The target is the ribonuclease VapC from Actinomycetes.

Target sequence: MIVLDSGVLIAYANPDDAHHRGVLDLLSRASDESFSVTALTLAEALIHPVRADIVGEMVKAIAALGLYVEDLREQDAVALARVRAATGLKMPDALVVHTAERFGGSVATTDARLAAAAESRGLLVHQI

Starting antibody Fv, numbered sequentially along each chain: VH: EVQLVQSGAEVKKPGESLRISCKGSGYTSIFDLISWVRQMPGKGLEWMGRIILDSGRTNYSPSFQGHVTLSADKSISTAYLQWSSLKASDTAIYYCARFNYFPFISFDSWGQGTLVTVSS VL: DIQMTQSPSSLSASVGDRVTITCRASQSIDDYLNWYQQKPGKAPKLLIYAADSLQSGVPSRFSGRLSGTDFTLTISSLQPEDFATYYCQQTYIVRITFGQGTKVEIK

Predicted complex (target, then binder):
């Protein structure tokens, strides 16, 4: 399992994104891995589509990518809080890290700060 | 890179119909949104409306609702702007622009413009 | 609808001058404000998005700022190729509106 941050999700969804090829290369190299996003990362990616009245189109496009969407559960609360306290990450990025820890997965990101925080937690990081 | 190529200049009489085109390259079939922008001689930019190429779904500026029709042919990556009955006041340059929503909502690519002249 | 009021409507400046163009929104639009440059006979070109983010390939002498509903475009050192008309654009709602434009003339 590879958990994507919002930047990588957007790059994957958008062929015009500068990182699009890098995301496709990762998927090719990690042929047995699934791509996952948190529900909060998905919400972040939908803010501009909501403003532009294209959320239906964007949800359809994201669904066509074949991503898994991971929910935040009540039993995740303590572990998520510890990740945030240890890393200083904002809550959406902390949830990416926690979700990767929960499933024994890795993180894909374009953000050097998130990459460093995930590495400090002992996670494998795919920096795009 | 997205490129938008518009159909050539048109000279028309009042009451005639017209359809102009905007053909794109580098589109994705899912996220391609095209806006149309009018610029009357010596005037500023006016947003007319937009179309989502994949679904054909449109939004119009109130000033242009009922005056023009936006349509698309997704199979050839082309958006259309159409008048059923031109007026002299339709004399302007018409731009198509790609509506982008990542990383931000903007018009990041523009066609070269189509001059429409409507005169007796 | 959201009105975008630009000022000044035109200005003249010398090469090397610092030029500031302002745009005021009739309501809060957060950072949903873009700046475009249009040269005579040419299509508009995106310069700045999200009020202060520089579009790829745009010279660093261009910058944007926001304060409440007031937005500014600054050219730190005007060049001969900066002769153009500049437009602000709000994208906060689906019904997009442009400012009326500011014509910059080089002395």
């Amino acid at each position: 399992m590879i958990v994507l941050d919002s930047g990588v999700l957007i790059a994957y969804a958008n062929p015009d994104d500068a990182h699009h090829r890098g995301v496709l290369d990762l998927l090719s190299r990690a042929s047995d891995e699934s791509f996952s996003v948190t529900a909060l990362t998905l919400a972040e990616a939908l803010i501009h589509p909501v403003r532009a009245d294209i959320v239906g189109e964007m949800v359809k496009a994201i669904a066509a990518l074949g991503l898994y969407v991971e929910d935040l559960r009540e039993q995740d609360a303590v572990a998520l809080a510890r990740v945030r306290a240890a890393t200083g990450l904002k809550m959406p990025d902390a949830l990416v890290v926690h979700t990767a820890e929960r499933f024994g997965g890795s993180v894909a990101t374009t953000d050097a700060r998130l990459a460093a925080a995930a590495e400090s937690r002992g996670l494998l990081v795919h920096q795009i | 890179e997205v490129q938008l190529v518009q159909s050539g200049a048109e000279v028309k009489k009042p009451g005639e119909s017209l359809r102009i085109s905007c053909k794109g390259s580098g589109y994705t079939s899912i996220f391609d949104l095209i806006s149309w922008v009018r610029q009357m001689p010596g005037k500023g930019l006016e947003w007319m409306g937009r179309i989502i190429l994949d679904s054909g779904r449109t939004n119009y500026s109130p000033s242009f609702q009922g005056h023009v029709t936006l349509s698309a042919d997704k199979s050839i990556s082309t958006a259309y702007l159409q008048w059923s009955s031109l007026k002299a006041s339709d004399t302007a340059i018409y731009y198509c622009a790609r509506f982008n929503y990542f990383p931000f909502i903007s018009f990041d690519s523009w066609g070269q413009g189509t001059l429409v002249t409507v005169s007796s | 609808d959201i009105q975008m009021t630009q000022s000044p409507s035109s200005l003249s400046a010398s090469v090397g001058d610092r030029v500031t163009i302002t745009c005021r929104a009739s309501q809060s639009i957060d950072d949903y404000l873009n700046w475009y440059q249009q040269k005579p006979g040419k299509a508009p070109k995106l310069l700045i998005y999200a009020a202060d983010s520089l579009q790829s390939g745009v010279p660093s002498r261009f910058s944007g700022r926001l304060s409440g509903t007031d937005f500014t475009l600054t050219i730190s050192s005007l060049q001969p190729e900066d002769f153009a008309t500049y437009y602000c654009q709000q994208t906060y709602i689906v019904r997009i509106t442009f400012g009326q434009g500011t014509k910059v003339e080089i002395k």

Every structure and every effect on binding here comes from computational prediction, not measurement.

Is swapping H:Tyr101 to Arg and H:Phe102 to Ile an upgrade? (H: and L: mark the antibody's heavy and light chains; unprefixed residues are the target's.) In CDR-H3, H:Tyr101 rests on Ile54 and Met58, and H:Phe102 on Ile10, Pro49 and Met58.

Result: No, a large predicted downgrade. The mutant finds no reliable pose. Losing two rings and bringing a charge to a greasy patch probably both hurt.

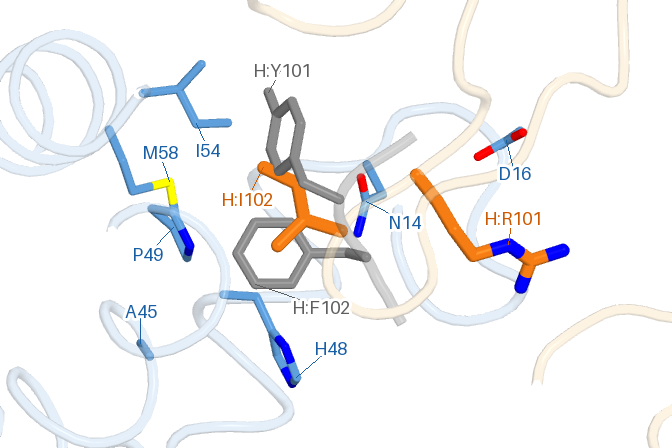
H:Tyr101 to Arg and H:Phe102 to Ile near Pro49, Ile54 and Met58, with old side chains gray, new ones orange and target residues blue. Each close-up shows one of several predicted models, with close polar atoms joined by dashes; the text follows the consensus of the predictions, so the two can differ.

How do H:Thr28 to Ile and H:Phe102 to Gly affect the bound state? H:Thr28, in CDR-H1, touches Pro15, while H:Phe102 covers Ile10, Pro49 and Met58.

Result: The modelled bound state is destabilised. Its placement is again uncertain, perhaps because glycine leaves the hydrophobic patch uncovered.

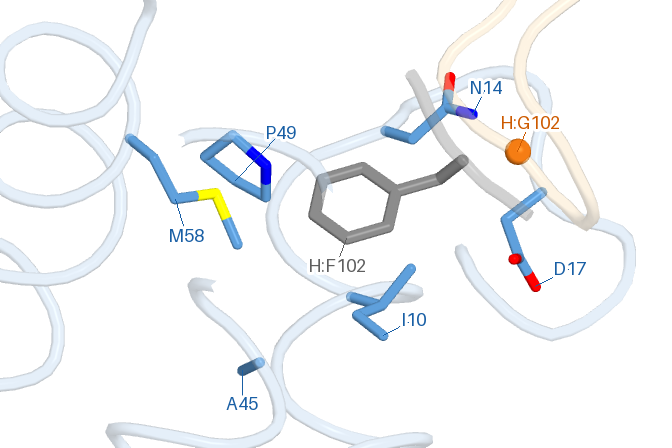
H:Phe102 to Gly near Ile10, Pro49 and Met58.

Would a mutant with H:Phe31 to Val and H:Ser55 to Thr outcompete the running best? H:Phe31 lies against Met58 and Ala61, and H:Ser55, in CDR-H2, only grazes Glu57.

Result: Yes, it is predicted to, and it becomes the running best. H:Val31 meets Glu57 and Met58, and H:Thr55 hydrogen-bonds to Glu57. H:Ile30 gains a backbone hydrogen bond with Ala13 and reaches Met58 and Leu65, though H:Phe102 loses Met58. The smaller valine may let CDR-H1 settle closer, but either swap could be responsible.

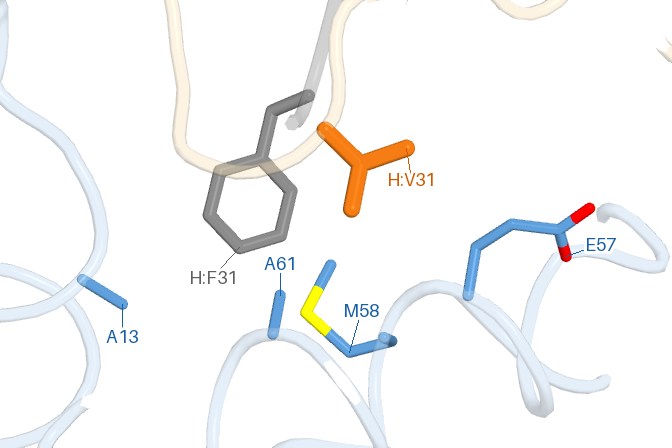
H:Phe31 to Val near Glu57, Met58 and Ala61.

Do H:Arg57 to Lys and H:Phe104 to Tyr make a better binder? H:Arg57 forms salt bridges with Asp53 and Glu57 and hydrogen-bonds to the Asp53 backbone. H:Phe104 leans on His48.

Result: No, a worse one by prediction. Lysine keeps arginine's contacts, but H:Tyr104 has no lasting hold on the target. Some contacts appear elsewhere, while H:Ile30 loses its bond to Ala13. The missing His48 packing makes tyrosine the likelier culprit.

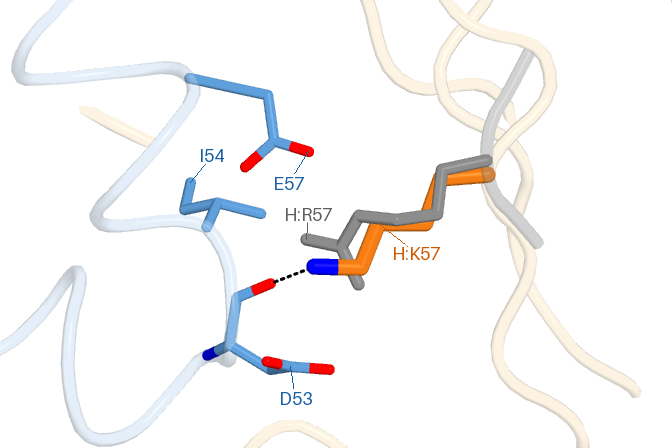
H:Arg57 to Lys near Asp53 and Glu57.

Is swapping H:Tyr101 to Ile and H:Phe102 to Tyr an upgrade? The first sits on Ile54 and Met58, and the second now touches Ile10, Ala45 and Pro49.

Result: Yes, a predicted upgrade, and both swaps carry forward. H:Ile101 nestles against His48, Pro49 and Ile54. H:Tyr102 keeps the ring's contacts, adds Met58 and hydrogen-bonds to the Ala45 backbone. The pair seems to preserve the hydrophobic fit while adding a polar anchor.

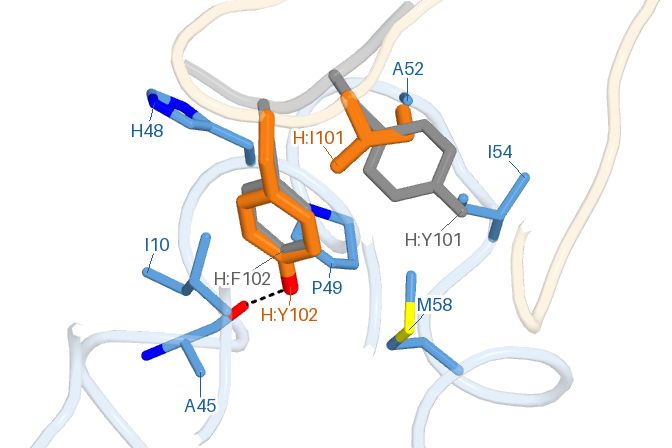
H:Tyr101 to Ile and H:Phe102 to Tyr near Ala45, His48, Pro49 and Ile54.

What do H:Tyr102 to Ile and L:Val94 to Met do to the bound state? H:Tyr102 spans Ile10, Ala45, Pro49 and Met58. L:Val94, in CDR-L3, touches Ala52 and Asp53.

Result: The computed bound state is strongly destabilised. H:Ile102 reaches only Ile10, and L:Met94 only Ala52. Being greasy is apparently not enough at H:102 without the ring's reach.

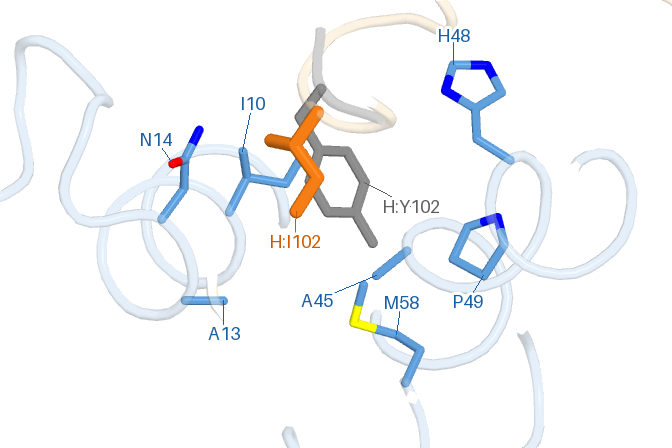
H:Tyr102 to Ile near Ile10, Ala45, Pro49 and Met58.

Would H:Ser29 to Met, H:Leu33 to Glu, H:Ile52 to Thr and H:Ile101 to Val together outcompete the running best? H:Ser29 skims Ala13 and Pro15. The other three all touch Ile54, with H:Ile52 also on Glu57 and H:Ile101 on His48 and Pro49.

Result: No, this mutant is expected to lose. H:Val101 keeps its partners and H:Met29 stays peripheral, but H:Glu33 and H:Thr52 both let go of Ile54. The new glutamate also sits near Glu57, so repulsion probably compounds the lost packing.

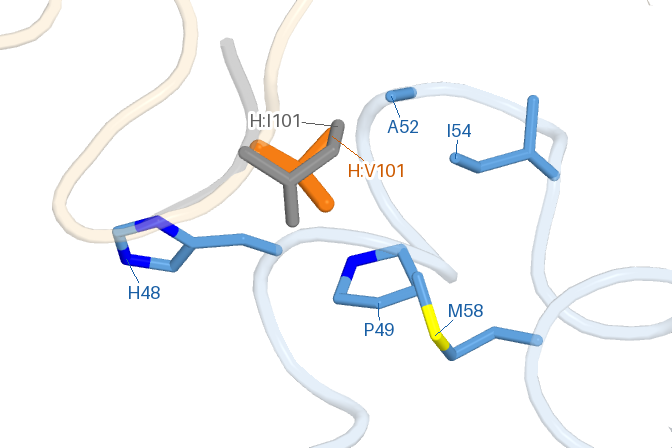
H:Ile101 to Val near His48, Pro49 and Ile54.

Do H:Phe104 to Arg and L:Tyr32 to Arg improve the binder? Both rings press on His48. L:Tyr32, in CDR-L1, also hydrogen-bonds to it and lies against Arg51.

Result: No, it is predicted to be far worse. No dependable pose emerges. Two positive charges replacing rings near Arg51 are plausibly a poor match.

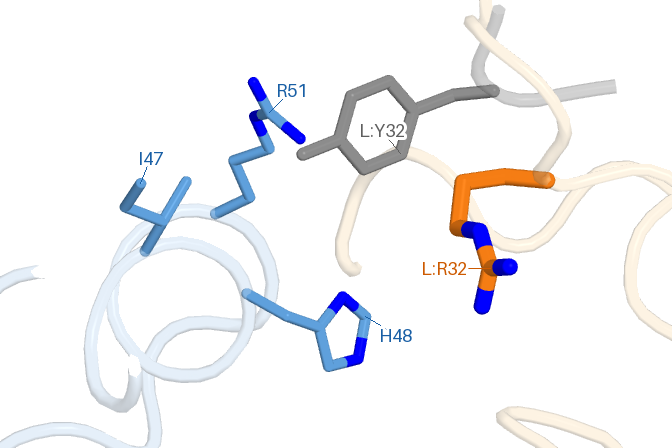
L:Tyr32 to Arg near His48 and Arg51.

Is swapping H:Tyr27 to Arg and H:Asn59 to Leu an upgrade? H:Tyr27 touches Pro15 and Asp16 in a target loop, and H:Asn59 brushes Asp53.

Result: No, more of a predicted sidegrade, so the running best stays. Neither new residue holds onto the target, while L:Tyr32 gains a hydrogen bond to Arg51. The old contacts seem to matter little.

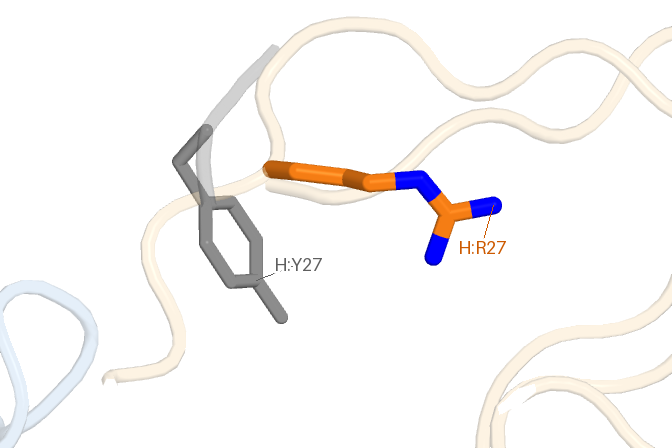
H:Tyr27 to Arg, with the old binder laid onto the new pose and no target residue close enough to draw.

How does the bound state respond to H:Ile30 to Val and L:Tyr32 to Ile? H:Ile30 touches Ala13, Met58 and Ala61, and L:Tyr32 holds His48 and Arg51.

Result: It is destabilised in the model. H:Val30 loses Met58 and L:Ile32 loses His48. A new backbone hydrogen bond to Asn14 and a salt bridge from L:Asp30 to Arg51 apparently cannot compensate.

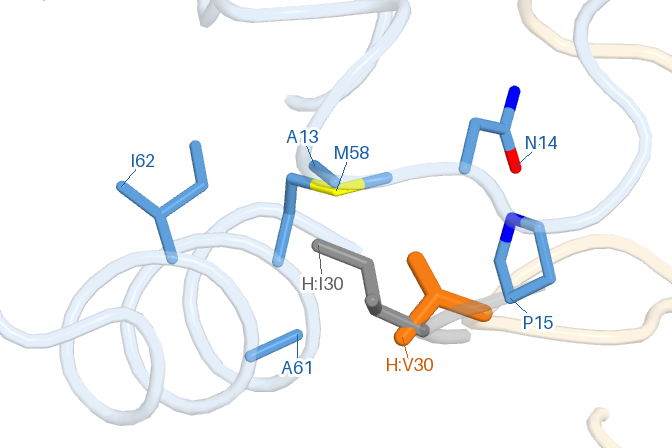
H:Ile30 to Val near Ala13, Asn14, Met58 and Ala61.

Would H:Ser29 to Val with H:Ile52 to Ala outcompete the running best? H:Ser29 is marginal to Ala13 and Pro15, whereas H:Ile52 sits against Ile54 and Glu57.

Result: No, it is predicted to lose. H:Val29 remains marginal, and H:Ala52 no longer reaches Ile54. As with threonine earlier, shrinking H:52 is the likely cost.

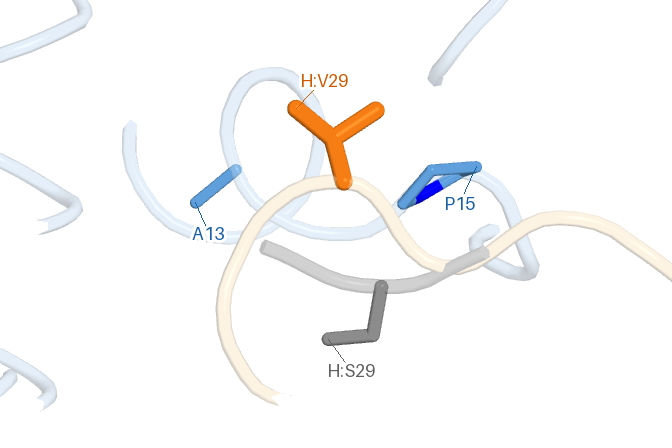
H:Ser29 to Val near Ala13 and Pro15.

Do H:Tyr102 to His and L:Tyr32 to Phe make a better binder? Each tyrosine combines packing with a hydrogen bond, to the Ala45 backbone and His48 respectively.

Result: No, a worse one as modelled. H:His102 keeps only Ile10 and bonds to Asp17 instead. L:Phe32 still covers His48 and Arg51 but lacks the hydroxyl to bond. These losses seem to outweigh a few gains elsewhere.

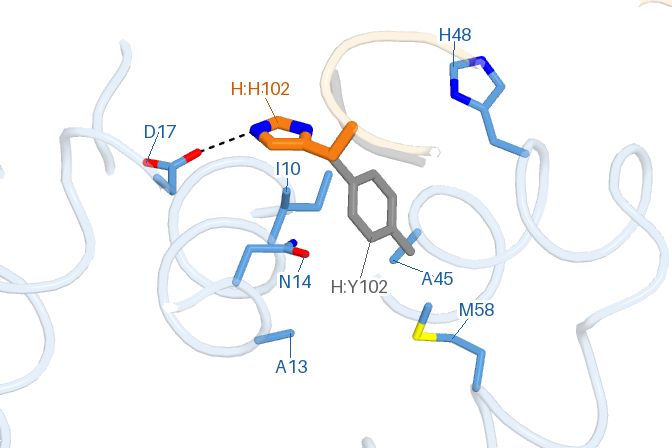
H:Tyr102 to His near Ile10, Asp17 and Ala45.

Is swapping H:Thr28 to Trp, H:Arg50 to Leu, H:Tyr102 to Gln and H:Asp108 to Tyr an upgrade? H:Thr28 grazes Pro15, H:Arg50 hydrogen-bonds to the Ala52 backbone, H:Tyr102 fills the patch between Ile10 and Met58, and H:Asp108 has no regular partner.

Result: No, a steep predicted downgrade. The pose is too uncertain to read. Losing H:Tyr102 and H:Arg50 is suspect, but four swaps share the blame.

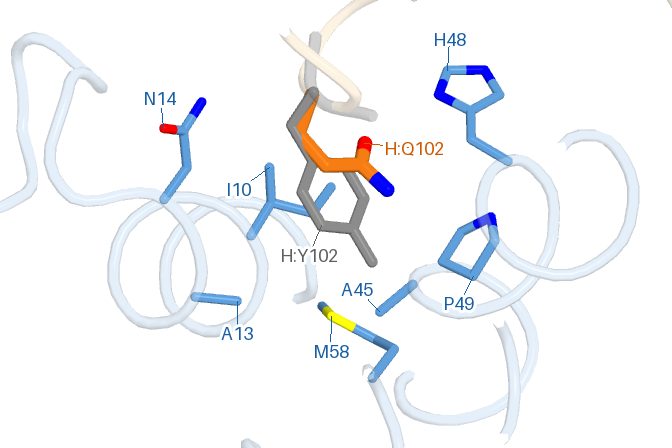
H:Tyr102 to Gln near Ile10, Ala45, Pro49 and Met58.

What happens to the bound state with H:Tyr102 to Met and L:Tyr92 to Val? H:Tyr102 is anchored at Ala45, while L:Tyr92 lies along Arg51 and makes a backbone hydrogen bond with it.

Result: It is predicted to be greatly destabilised. H:Met102 retains Ile10, Ala45 and Met58 but loses Pro49 and the Ala45 bond. L:Val92 scarcely reaches Arg51. Although L:Asp30 and L:Tyr32 gain polar contacts with that arginine, they seem no substitute for the lost rings.

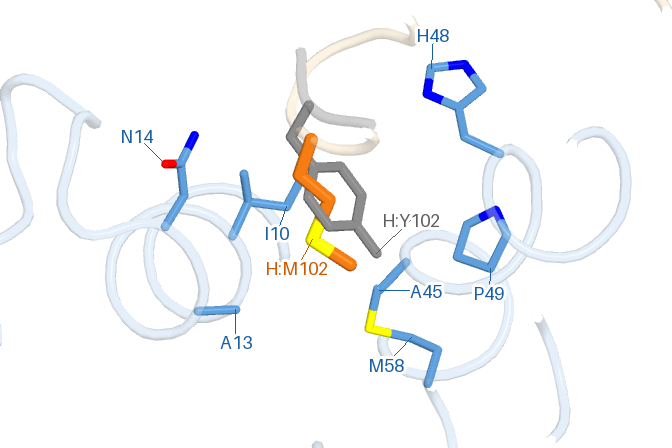
H:Tyr102 to Met near Ile10, Ala45, Pro49 and Met58.

Would H:Val31 to Leu with H:Ile105 to Tyr outcompete the running best? H:Val31 touches Glu57 and Met58, and H:Ile105 touches His48.

Result: No, it is expected to lose. H:Leu31 adds Ile54 and H:Tyr105 adds Ala52, but H:Phe99 comes off Ala52 and H:Phe104 off His48. The extra bulk may displace useful neighbours.

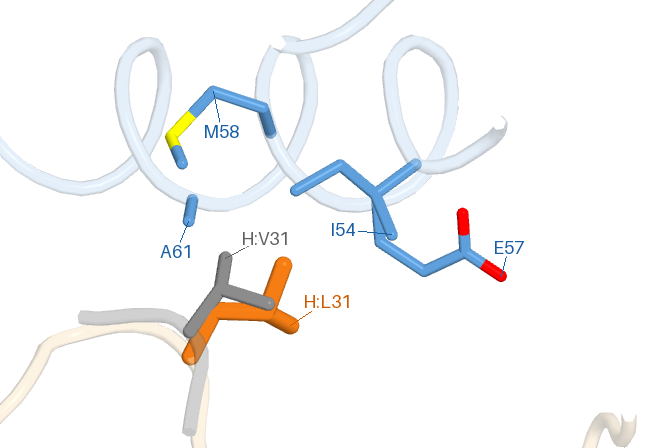
H:Val31 to Leu near Ile54, Glu57 and Met58.

Do H:Ile30 to Pro, H:Leu33 to Ile, H:Asn100 to Arg and L:Ser53 to Thr make a better binder? H:Ile30 touches Ala13, Met58 and Ala61, and H:Leu33 touches Ile54. The other two make no consistent contact.

Result: Yes, they are predicted to, and all four are kept. H:Pro30 sits on Ala13, Asn14 and Met58, H:Ile33 keeps Ile54, and H:Arg100 and L:Thr53 stay off the target. H:Val31 gains Ile54, H:Ile101 gains Met58, and H:Thr55 hydrogen-bonds to Glu57. Proline may stiffen CDR-H1 in a useful shape, though no swap is tested alone.

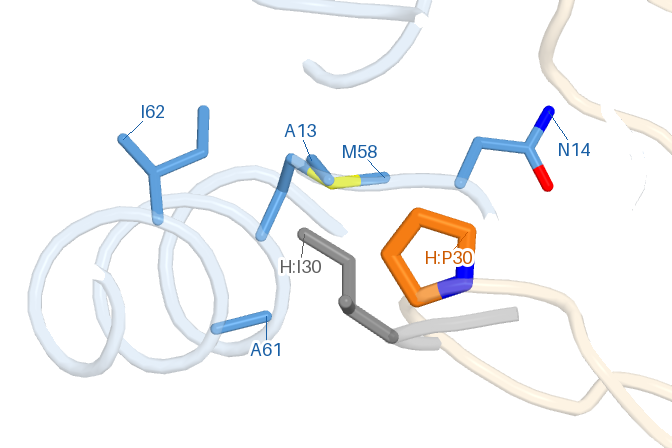
H:Ile30 to Pro near Ala13, Asn14 and Met58.

That mutant is the overall best, with a confidently modelled interface and far better predicted binding than the start: VH: EVQLVQSGAEVKKPGESLRISCKGSGYTSPVDIISWVRQMPGKGLEWMGRIILDTGRTNYSPSFQGHVTLSADKSISTAYLQWSSLKASDTAIYYCARFRIYPFISFDSWGQGTLVTVSS VL: DIQMTQSPSSLSASVGDRVTITCRASQSIDDYLNWYQQKPGKAPKLLIYAADTLQSGVPSRFSGRLSGTDFTLTISSLQPEDFATYYCQQTYIVRITFGQGTKVEIK

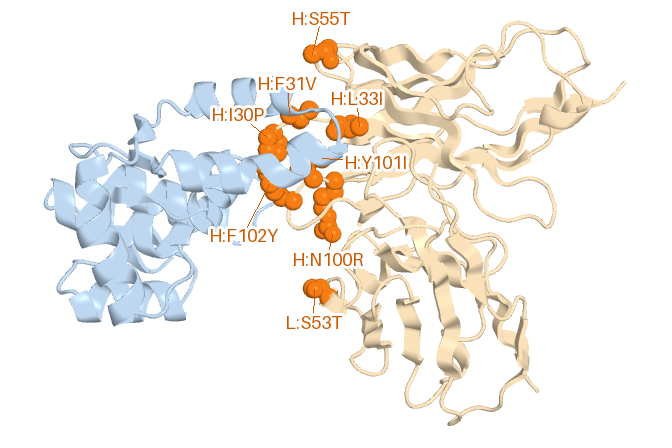
The whole final complex, with the target pale blue, the binder pale orange and side chains that differ from the start as orange spheres.

So what does this target want? Because the swaps come in groups, each preference is an inference. The predictions favor an aromatic ring at H:102 over Ile10, Pro49 and Met58, ideally a tyrosine that bonds to the Ala45 backbone. Every mutant with Gly, Ile, His, Gln or Met there fares worse. Around the helical Ile54 and Met58, they favor compact hydrophobic side chains: H:Pro30, H:Val31, H:Ile33, H:Ile52 and H:Ile101.

His48 and Arg51 appear to want the rings of H:Phe104, L:Tyr32 and L:Tyr92. The acidic residues take polar partners, with H:Arg57 on Asp53 and Glu57, H:Thr55 on Glu57 and H:Arg98 on Asp16, while H:Arg50 holds the backbone of Ala52 and Asp53. H:27 and H:59 look tolerant of change.

The predictions argue against charge in the hydrophobic patch, an acid near Glu57, arginines in place of the rings around His48 and Arg51, a smaller residue at H:52, and added bulk that wins its own contacts at its neighbours' expense.